Recognizing the flagellar assembly factor FliW at this site meant covering nonpolar side chains on strands and loops while accommodating the acidic residues around them. Burying nonpolar surface releases water, but burying a charged or polar group costs energy unless it finds a partner. The binder was a nanobody, and the target came from a Chloroflexota bacterium. All structures and binding outcomes here were computed, and none was measured.

Target sequence: MDNTPLSDTAAPSDSTIVFPTGLVGCESWKRFLLLVDDEEELPVAVLRCLDDPDVELMVTDPNLALPEYRVDLSEADRALMQLAEDEQPQLFCTLSIDQDGSVTANLLGPLAINARARRGKQLVLADSQYSTRHLVARVSATDTCSDEGGSCSS

Starting nanobody: DVQLVESGGGLVQPGGSLRLSCAASGDFRIILVNGWYRQAPGKQRELVATIMAFGITNYADSVKGRFTISRDNAKNTVYLQMNSLRPEDTAVYYCNAVTFTYSGKWTGYWGQGTLVTVSS

Structure prediction before any mutation:
């Protein structure tokens, strides 16, 4: 019987990252591949869901979106991700393109990943003032309409 | 600084095809997002299509199945293949880019635009 191991052979199975509690609101999305471009060293990556092949999330380092971004992990979160005593997870936030071409980041719901143990968790920083739609890049127009906030769209 | 130069616009009959190009040059480490937008006379600029790093694309409903965005990373050029053109596709087409600079900043740019006229 044909099965989708072809998607597994595109990325070795030892590169799979497991989110034991899934993603917030999508708890069945538990297995991901982190796709990076090592040659270009891109500031972005893709998390591709193995549980739903239509799901791909573009992510970046939150500190590239907001300098001095910080997350305090609970001991339970550290245990879930199998972080060693002094080990820090790699943090990611998802990126979206808004209707006006601007790019936003979800800083309220970052993804924490222990790359060594291949385990992750989506955090919810409910007590923070971080936004789910933090503006990363505004696409400013090159004509005078957008400089002054005129009727021209960006 | 970054410059975006669109080309490929022109006059075409309904049902025809055009391919737009937008070449990026300047001081950037990488282009993370390219987009095509259009503005018809008397209307607001609207999204047509976007392409992100790793090839993730999105299209406005009005162009799905007719337009294809693509990108040549080696040339830092984004393309819009426009097929089955209609008079309502008549507009000035603008490309944009969101770049990541060597100083670690995310910066967005617009091109100057290229006119597409679809008329019998």
């Amino acid at each position: 019987m044909d099965n989708t191991p072809l998607s597994d052979t595109a990325a070795p199975s030892d590169s799979t990252i497991v989110f034991p509690t899934g993603l917030v609101g999508c708890e069945s999305w538990k297995r991901f591949l982190l796709l990076v471009d090592d040659e270009e060293e891109l500031p972005v990556a893709v998390l591709r869901c193995l549980d739903d092949p239509d799901v791909e999330l573009m992510v970046t380092d939150p500190n590239l979106a907001l300098p001095e971004y910080r997350v305090d992990l609970s001991e339970a979160d550290r245990a879930l991700m199998q972080l060693a005593e002094d080990e820090q997870p790699q943090l990611f936030c998802t990126l979206s393109i808004d209707q006006d071409g601007s790019v936003t980041a979800n800083l309220l719901g970052p993804l924490a990943i222990n790359a060594r143990a291949r385990r992750g968790k989506q955090l919810v920083l409910a007590d923070s003032q971080y936004s789910t739609r933090h503006l990363v890049a505004r696409v400013s127009a090159t004509d005078t309409c957008s400089d002054e906030g005129g009727s021209c769209s960006s | 600084d970054v410059q975006l130069v669109e080309s490929g616009g022109g006059l075409v009959q309904p049902g025809g095809s055009l391919r737009l190009s937008c070449a990026a040059s300047g001081d950037f480490r990488i282009i993370l997002v390219n987009g095509w937008y259009r503005q018809a006379p008397g209307k607001q600029r609207e999204l047509v299509a976007t392409i992100m790093a790793f090839g993730i694309t999105n299209y406005a409903d009005s162009v799905k199945g007719r337009f294809t965005i693509s990108r040549d990373n080696a040339k830092n050029t984004v393309y819009l293949q426009m097929n089955s053109l209609r008079p309502e596709d008549t507009a000035v087409y603008y490309c944009n880019a969101v770049t990541f600079t060597y100083s670690g900043k995310w910066t967005g740019y617009w091109g100057q635009g290229t006119l597409v006229t679809v008329s019998s």

Residues are numbered sequentially along each chain, not by an antibody scheme. Replacements were made only in the binder, and each candidate was built on and compared with the baseline, the best design up to that point.

The first candidate changed threonine 50 to proline and isoleucine 56 to aspartate, both in CDR2, and ranked lower. Proline kept threonine's contact with target Ile97, but aspartate lost isoleucine's packing against target Glu56, and the binder shifted. Repulsion between carboxylates or backbone strain from proline could have been responsible. The starting design remained the baseline.

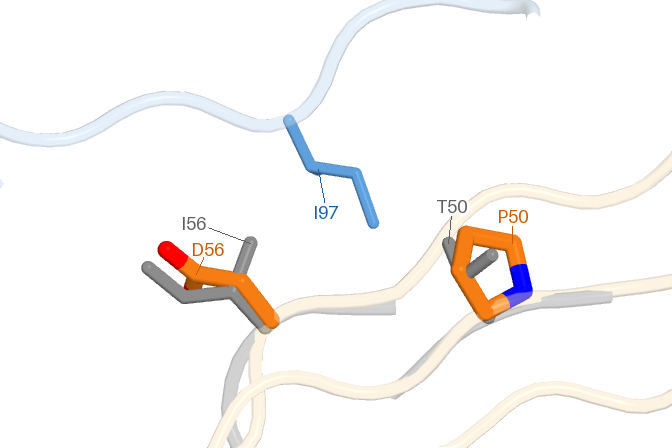
Threonine 50 to proline and isoleucine 56 to aspartate near target Ile97, with the old binder overlaid on the new pose, old side chains gray, new ones orange and target residues blue. The close-ups each come from a single predicted structure, whose polar contacts are dashed; the description keeps to bonds found in a majority of the models.

Replacing tryptophan 106 with tyrosine in CDR3 left predicted binding about the same. Tryptophan had touched target Val44, Thr60, Leu95, Val136 and Ala137. Tyrosine kept the last two and hydrogen-bonded to Thr60, perhaps offsetting the lost packing. The baseline stood.

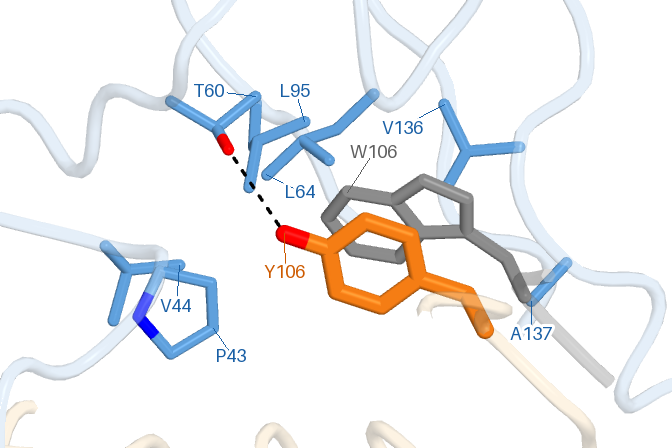
Tryptophan 106 to tyrosine, with target Val44, Thr60, Leu95, Val136 and Ala137.

Phenylalanine 54 to histidine, in CDR2, also made little difference to the ranking and was not kept. Phenylalanine had lain against target Leu35, Val36, Asp37, Leu42, Val44, Ala45 and Val46. Histidine reached only Val44, Val46 and Met58, suggesting that a smaller, more polar ring sufficed.

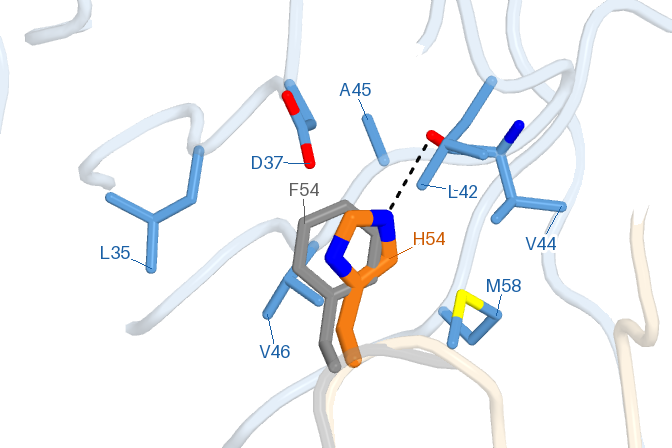
Phenylalanine 54 to histidine, with target Val44, Val46 and Met58.

Changing phenylalanine 54 to aspartate brought a large predicted loss, and the candidate was dropped. No reliable binding arrangement emerged, so its contacts could not be read. A small carboxylate probably suited this largely nonpolar patch poorly, especially beside target Asp37.

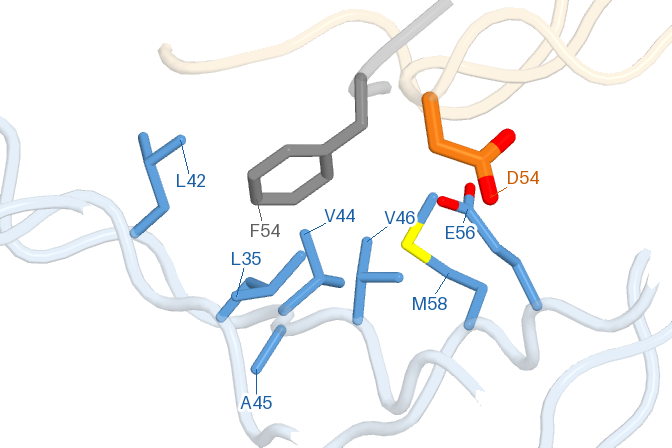
Phenylalanine 54 to aspartate, with target Leu35, Leu42, Val44 and Val46.

Tryptophan 106 to phenylalanine was predicted to improve binding and became the baseline. Of tryptophan's target partners, only Val136 remained, so the contacts did not explain the gain. Since tyrosine had brought no benefit, a compact ring without a polar group may have fitted best.

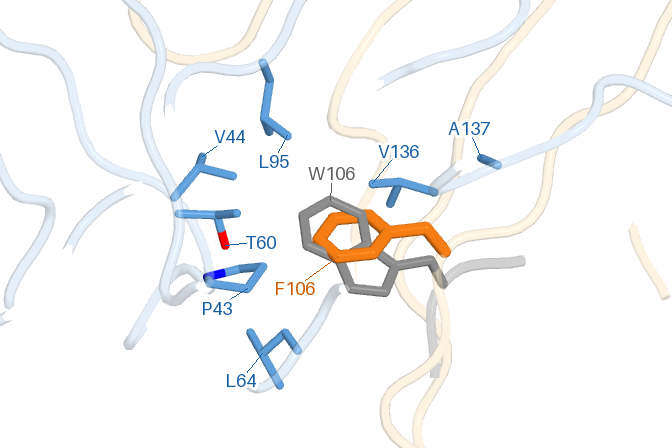
Tryptophan 106 to phenylalanine, with target Pro43, Val44, Thr60 and Val136.

With phenylalanine 54 to tyrosine, the ranking held level. Tyrosine preserved most of the packing and added hydrogen bonds to the target backbone at Asp37 and Val44. These may only have repaid the cost of taking its hydroxyl out of water. Phenylalanine stayed.

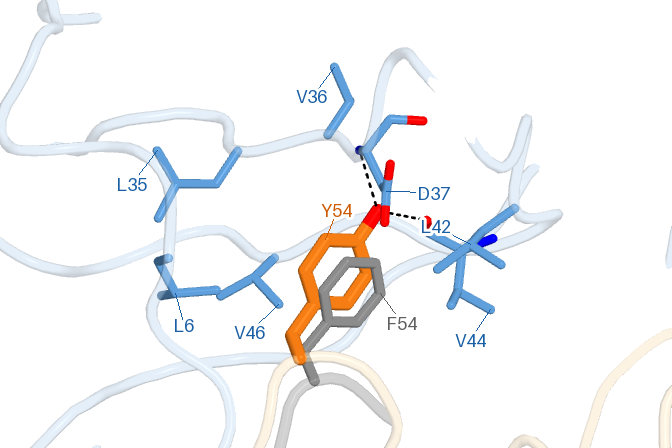
Phenylalanine 54 to tyrosine, with target Val36, Asp37, Leu42, Val44 and Val46.

Replacing tyrosine 109 with arginine in CDR3 gave a predicted gain. Tyrosine had only grazed target Val139, whereas arginine lay against Ser140 and Thr142. A long, flexible, positive side chain plausibly suited this polar stretch, which continues into the acidic Asp143. This candidate became the baseline.

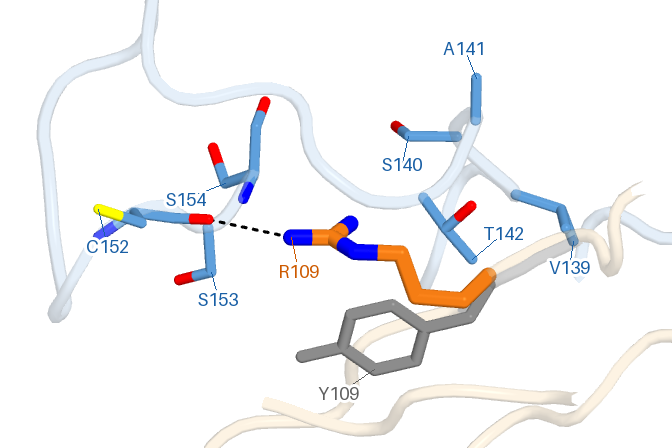
Tyrosine 109 to arginine near target Val139, Ser140 and Thr142, with the old binder overlaid on the new pose.

Phenylalanine 54 to isoleucine, combined with arginine 109 to threonine, was disfavored by the calculation and discarded. Isoleucine retained only target Val46 from the ring's broad footprint, and threonine gave up Ser140 and Thr142 for a glancing contact with Val139. Binder Gly108 and Trp110 also lost their backbone hydrogen bonds to target Ser140. Either replacement could have caused the loss.

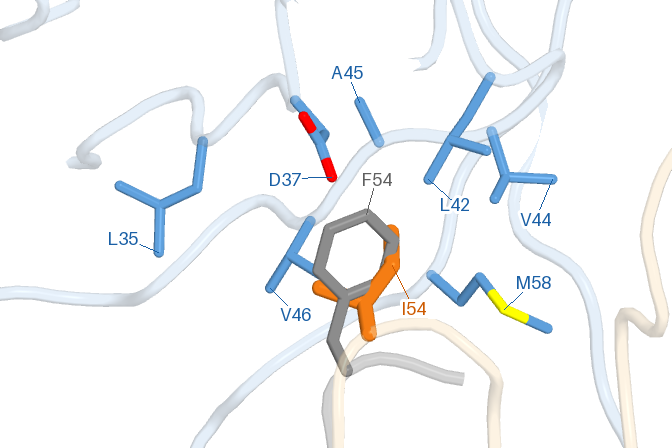
Phenylalanine 54 to isoleucine, with target Leu35, Leu42, Val44 and Val46.

A candidate pairing arginine 29 to tyrosine in CDR1 with arginine 109 to tyrosine ranked lower, leaving the baseline in place. Position 29 moved its hydrogen bond from the backbone of target Glu41 to that of Glu40. Binder Tyr109 again scarcely reached target Val139, the pose shifted, and binder Trp110 lost its backbone bond to target Ser140. Undoing the earlier gain at 109 may have been enough to explain this.

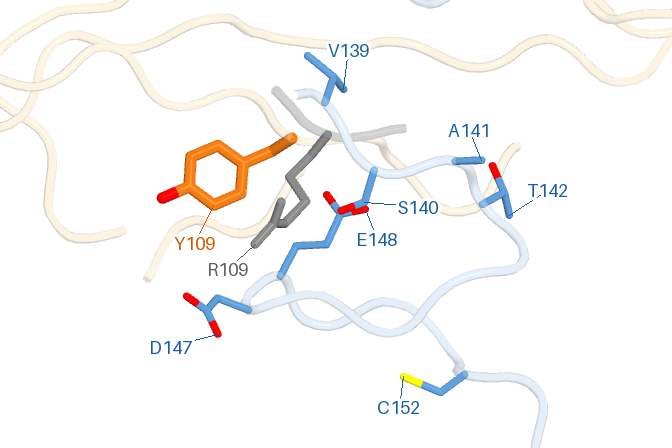
Arginine 109 to tyrosine, with target Val139, Ser140, Ala141 and Thr142.

Together, isoleucine 30 to asparagine in CDR1 and phenylalanine 100 to tryptophan in CDR3 were predicted to strengthen binding, and both entered the baseline. Isoleucine had touched target Leu42 and Pro43; asparagine kept Leu42 and hydrogen-bonded to the Glu40 backbone. Tryptophan added target Leu42 to phenylalanine's partners, Pro43 and Leu64. Elsewhere, binder Gly108 gained a backbone bond to target Arg138, while binder Arg29 lost its bond to target Glu41. An amide and a broader ring seemed to complement this mixed polar and nonpolar loop, but neither could be credited alone.

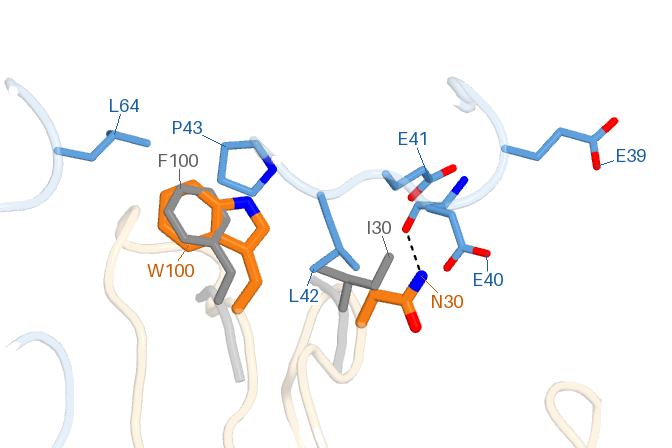
Isoleucine 30 to asparagine and phenylalanine 100 to tryptophan, with target Glu40, Leu42, Pro43 and Leu64.

On this baseline, phenylalanine 54 to tyrosine produced no clear predicted change and was set aside. The ring still met target Asp37, Val46 and Met58, traded Val36 and Ala45 for Leu6, and again bonded to the backbone of Asp37 and Val44.

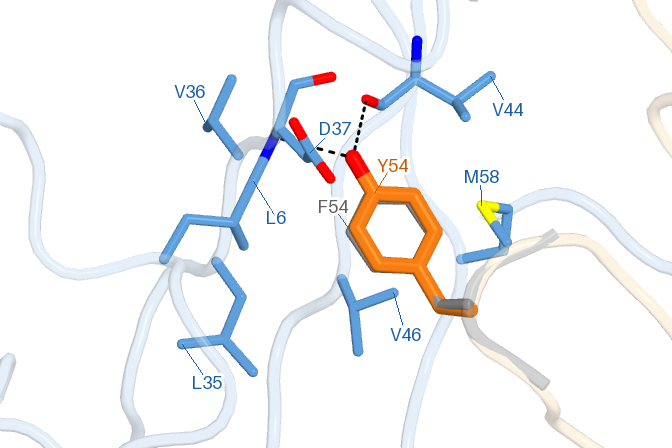
Phenylalanine 54 to tyrosine, with target Leu6, Asp37, Val44, Val46 and Met58.

Valine 98 to isoleucine with glycine 108 to asparagine, both in CDR3, ranked about level and was not adopted. The binder shifted, and position 98 moved from target Val103 to Val139. Glycine's backbone bonds to target Arg138 and Ser140 gave way to bonds with Thr142 and Thr144. One arrangement had apparently been exchanged for a comparable one.

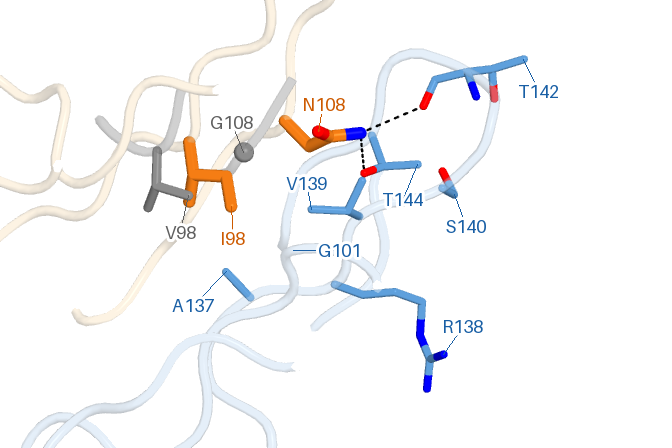
Valine 98 to isoleucine and glycine 108 to asparagine, with target Arg138, Val139, Ser140, Thr142 and Thr144.

The calculation was indifferent to methionine 52 to glutamate in CDR2, so methionine remained. Both side chains rested on target Met58 and Ile97. Glutamate's methylene groups may have supplied the packing while its charge stayed in water.

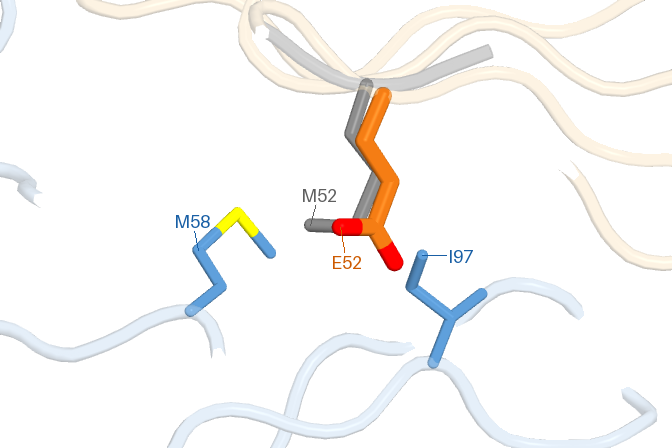
Methionine 52 to glutamate, with target Met58 and Ile97.

Valine 98 to proline together with arginine 109 to serine was predicted to impair binding severely, and neither was kept. In a shifted pose, position 98 left target Val103 for Ala137, Arg138 and Val139. Serine made no lasting contact, forfeiting the salt bridge that arginine formed with target Asp143 in this baseline. The lost charge and proline's backbone constraint were both plausible causes.

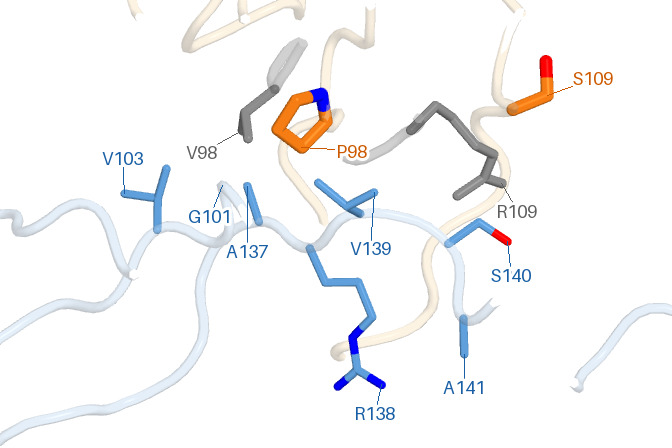
Valine 98 to proline and arginine 109 to serine, with target Val103, Ala137, Arg138 and Val139.

Asparagine 58 to lysine in CDR2 was neutral in the calculation, and the baseline stood. Neither side chain engaged the target consistently, so the added charge presumably found no partner.

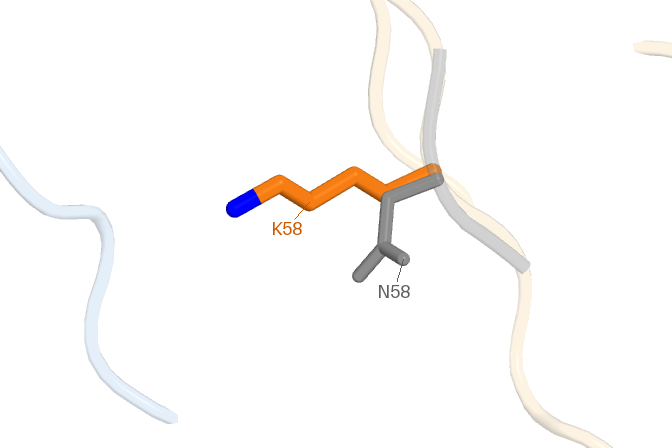
Asparagine 58 to lysine, with no target residue near enough to draw.

Combining arginine 29 to tryptophan with phenylalanine 54 to tyrosine left the ranking essentially unchanged, and neither was retained. Tryptophan lay against target Glu41, which arginine had only brushed. Tyrosine kept phenylalanine's packing and bonded to the target backbone at Asp37 and Val44. The added contacts evidently brought no net predicted benefit.

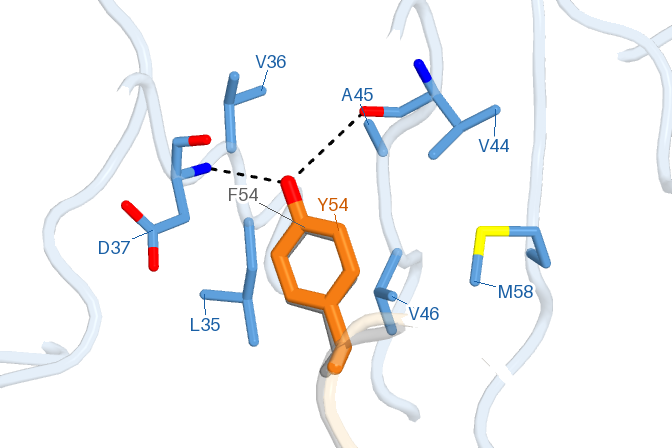
Phenylalanine 54 to tyrosine, with target Val36, Asp37, Val44, Val46 and Met58.

The best design carried isoleucine 30 to asparagine, phenylalanine 100 to tryptophan, tryptophan 106 to phenylalanine and tyrosine 109 to arginine. It ranked far higher than the start, with a confidently modelled interface.

Final nanobody: DVQLVESGGGLVQPGGSLRLSCAASGDFRNILVNGWYRQAPGKQRELVATIMAFGITNYADSVKGRFTISRDNAKNTVYLQMNSLRPEDTAVYYCNAVTWTYSGKFTGRWGQGTLVTVSS

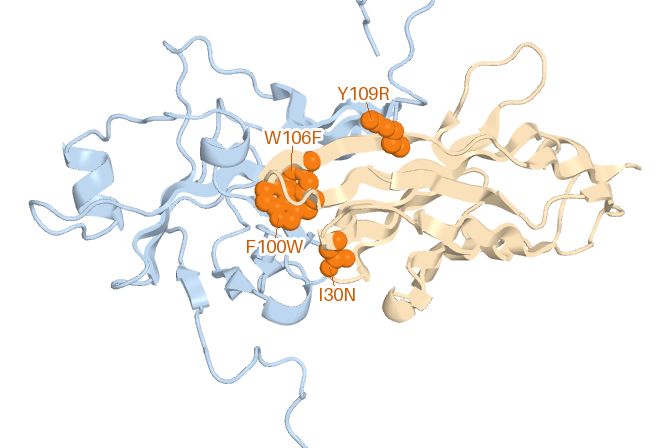
The final complex, with the target pale blue, the binder pale orange and the replaced side chains as orange spheres.

The predictions favored a binder that covered FliW's nonpolar surface with rings and met its acidic margin with a positive charge. Position 54 was best served by phenylalanine, tyrosine or histidine over the patch around target Val46. Position 106 preferred phenylalanine against target Pro43 and Val136, and position 109 preferred arginine within reach of target Asp143. Asparagine at 30 and tryptophan at 100 were favored as a pair around target Leu42. Supporting these, binder Leu32, Val33, Thr50, Met52 and Val98 covered target Val44, Met58, Ile97 and Val103, while binder Gly108 and Trp110 paired with the backbone around target Ser140.

The clearest thing to avoid was aspartate at 54. Every candidate that gave up Arg109 also ranked lower, as did those with proline at 50 or 98, aspartate at 56 or isoleucine at 54, although all of these came in combinations. Extra hydrogen bonds alone did not ensure a predicted gain.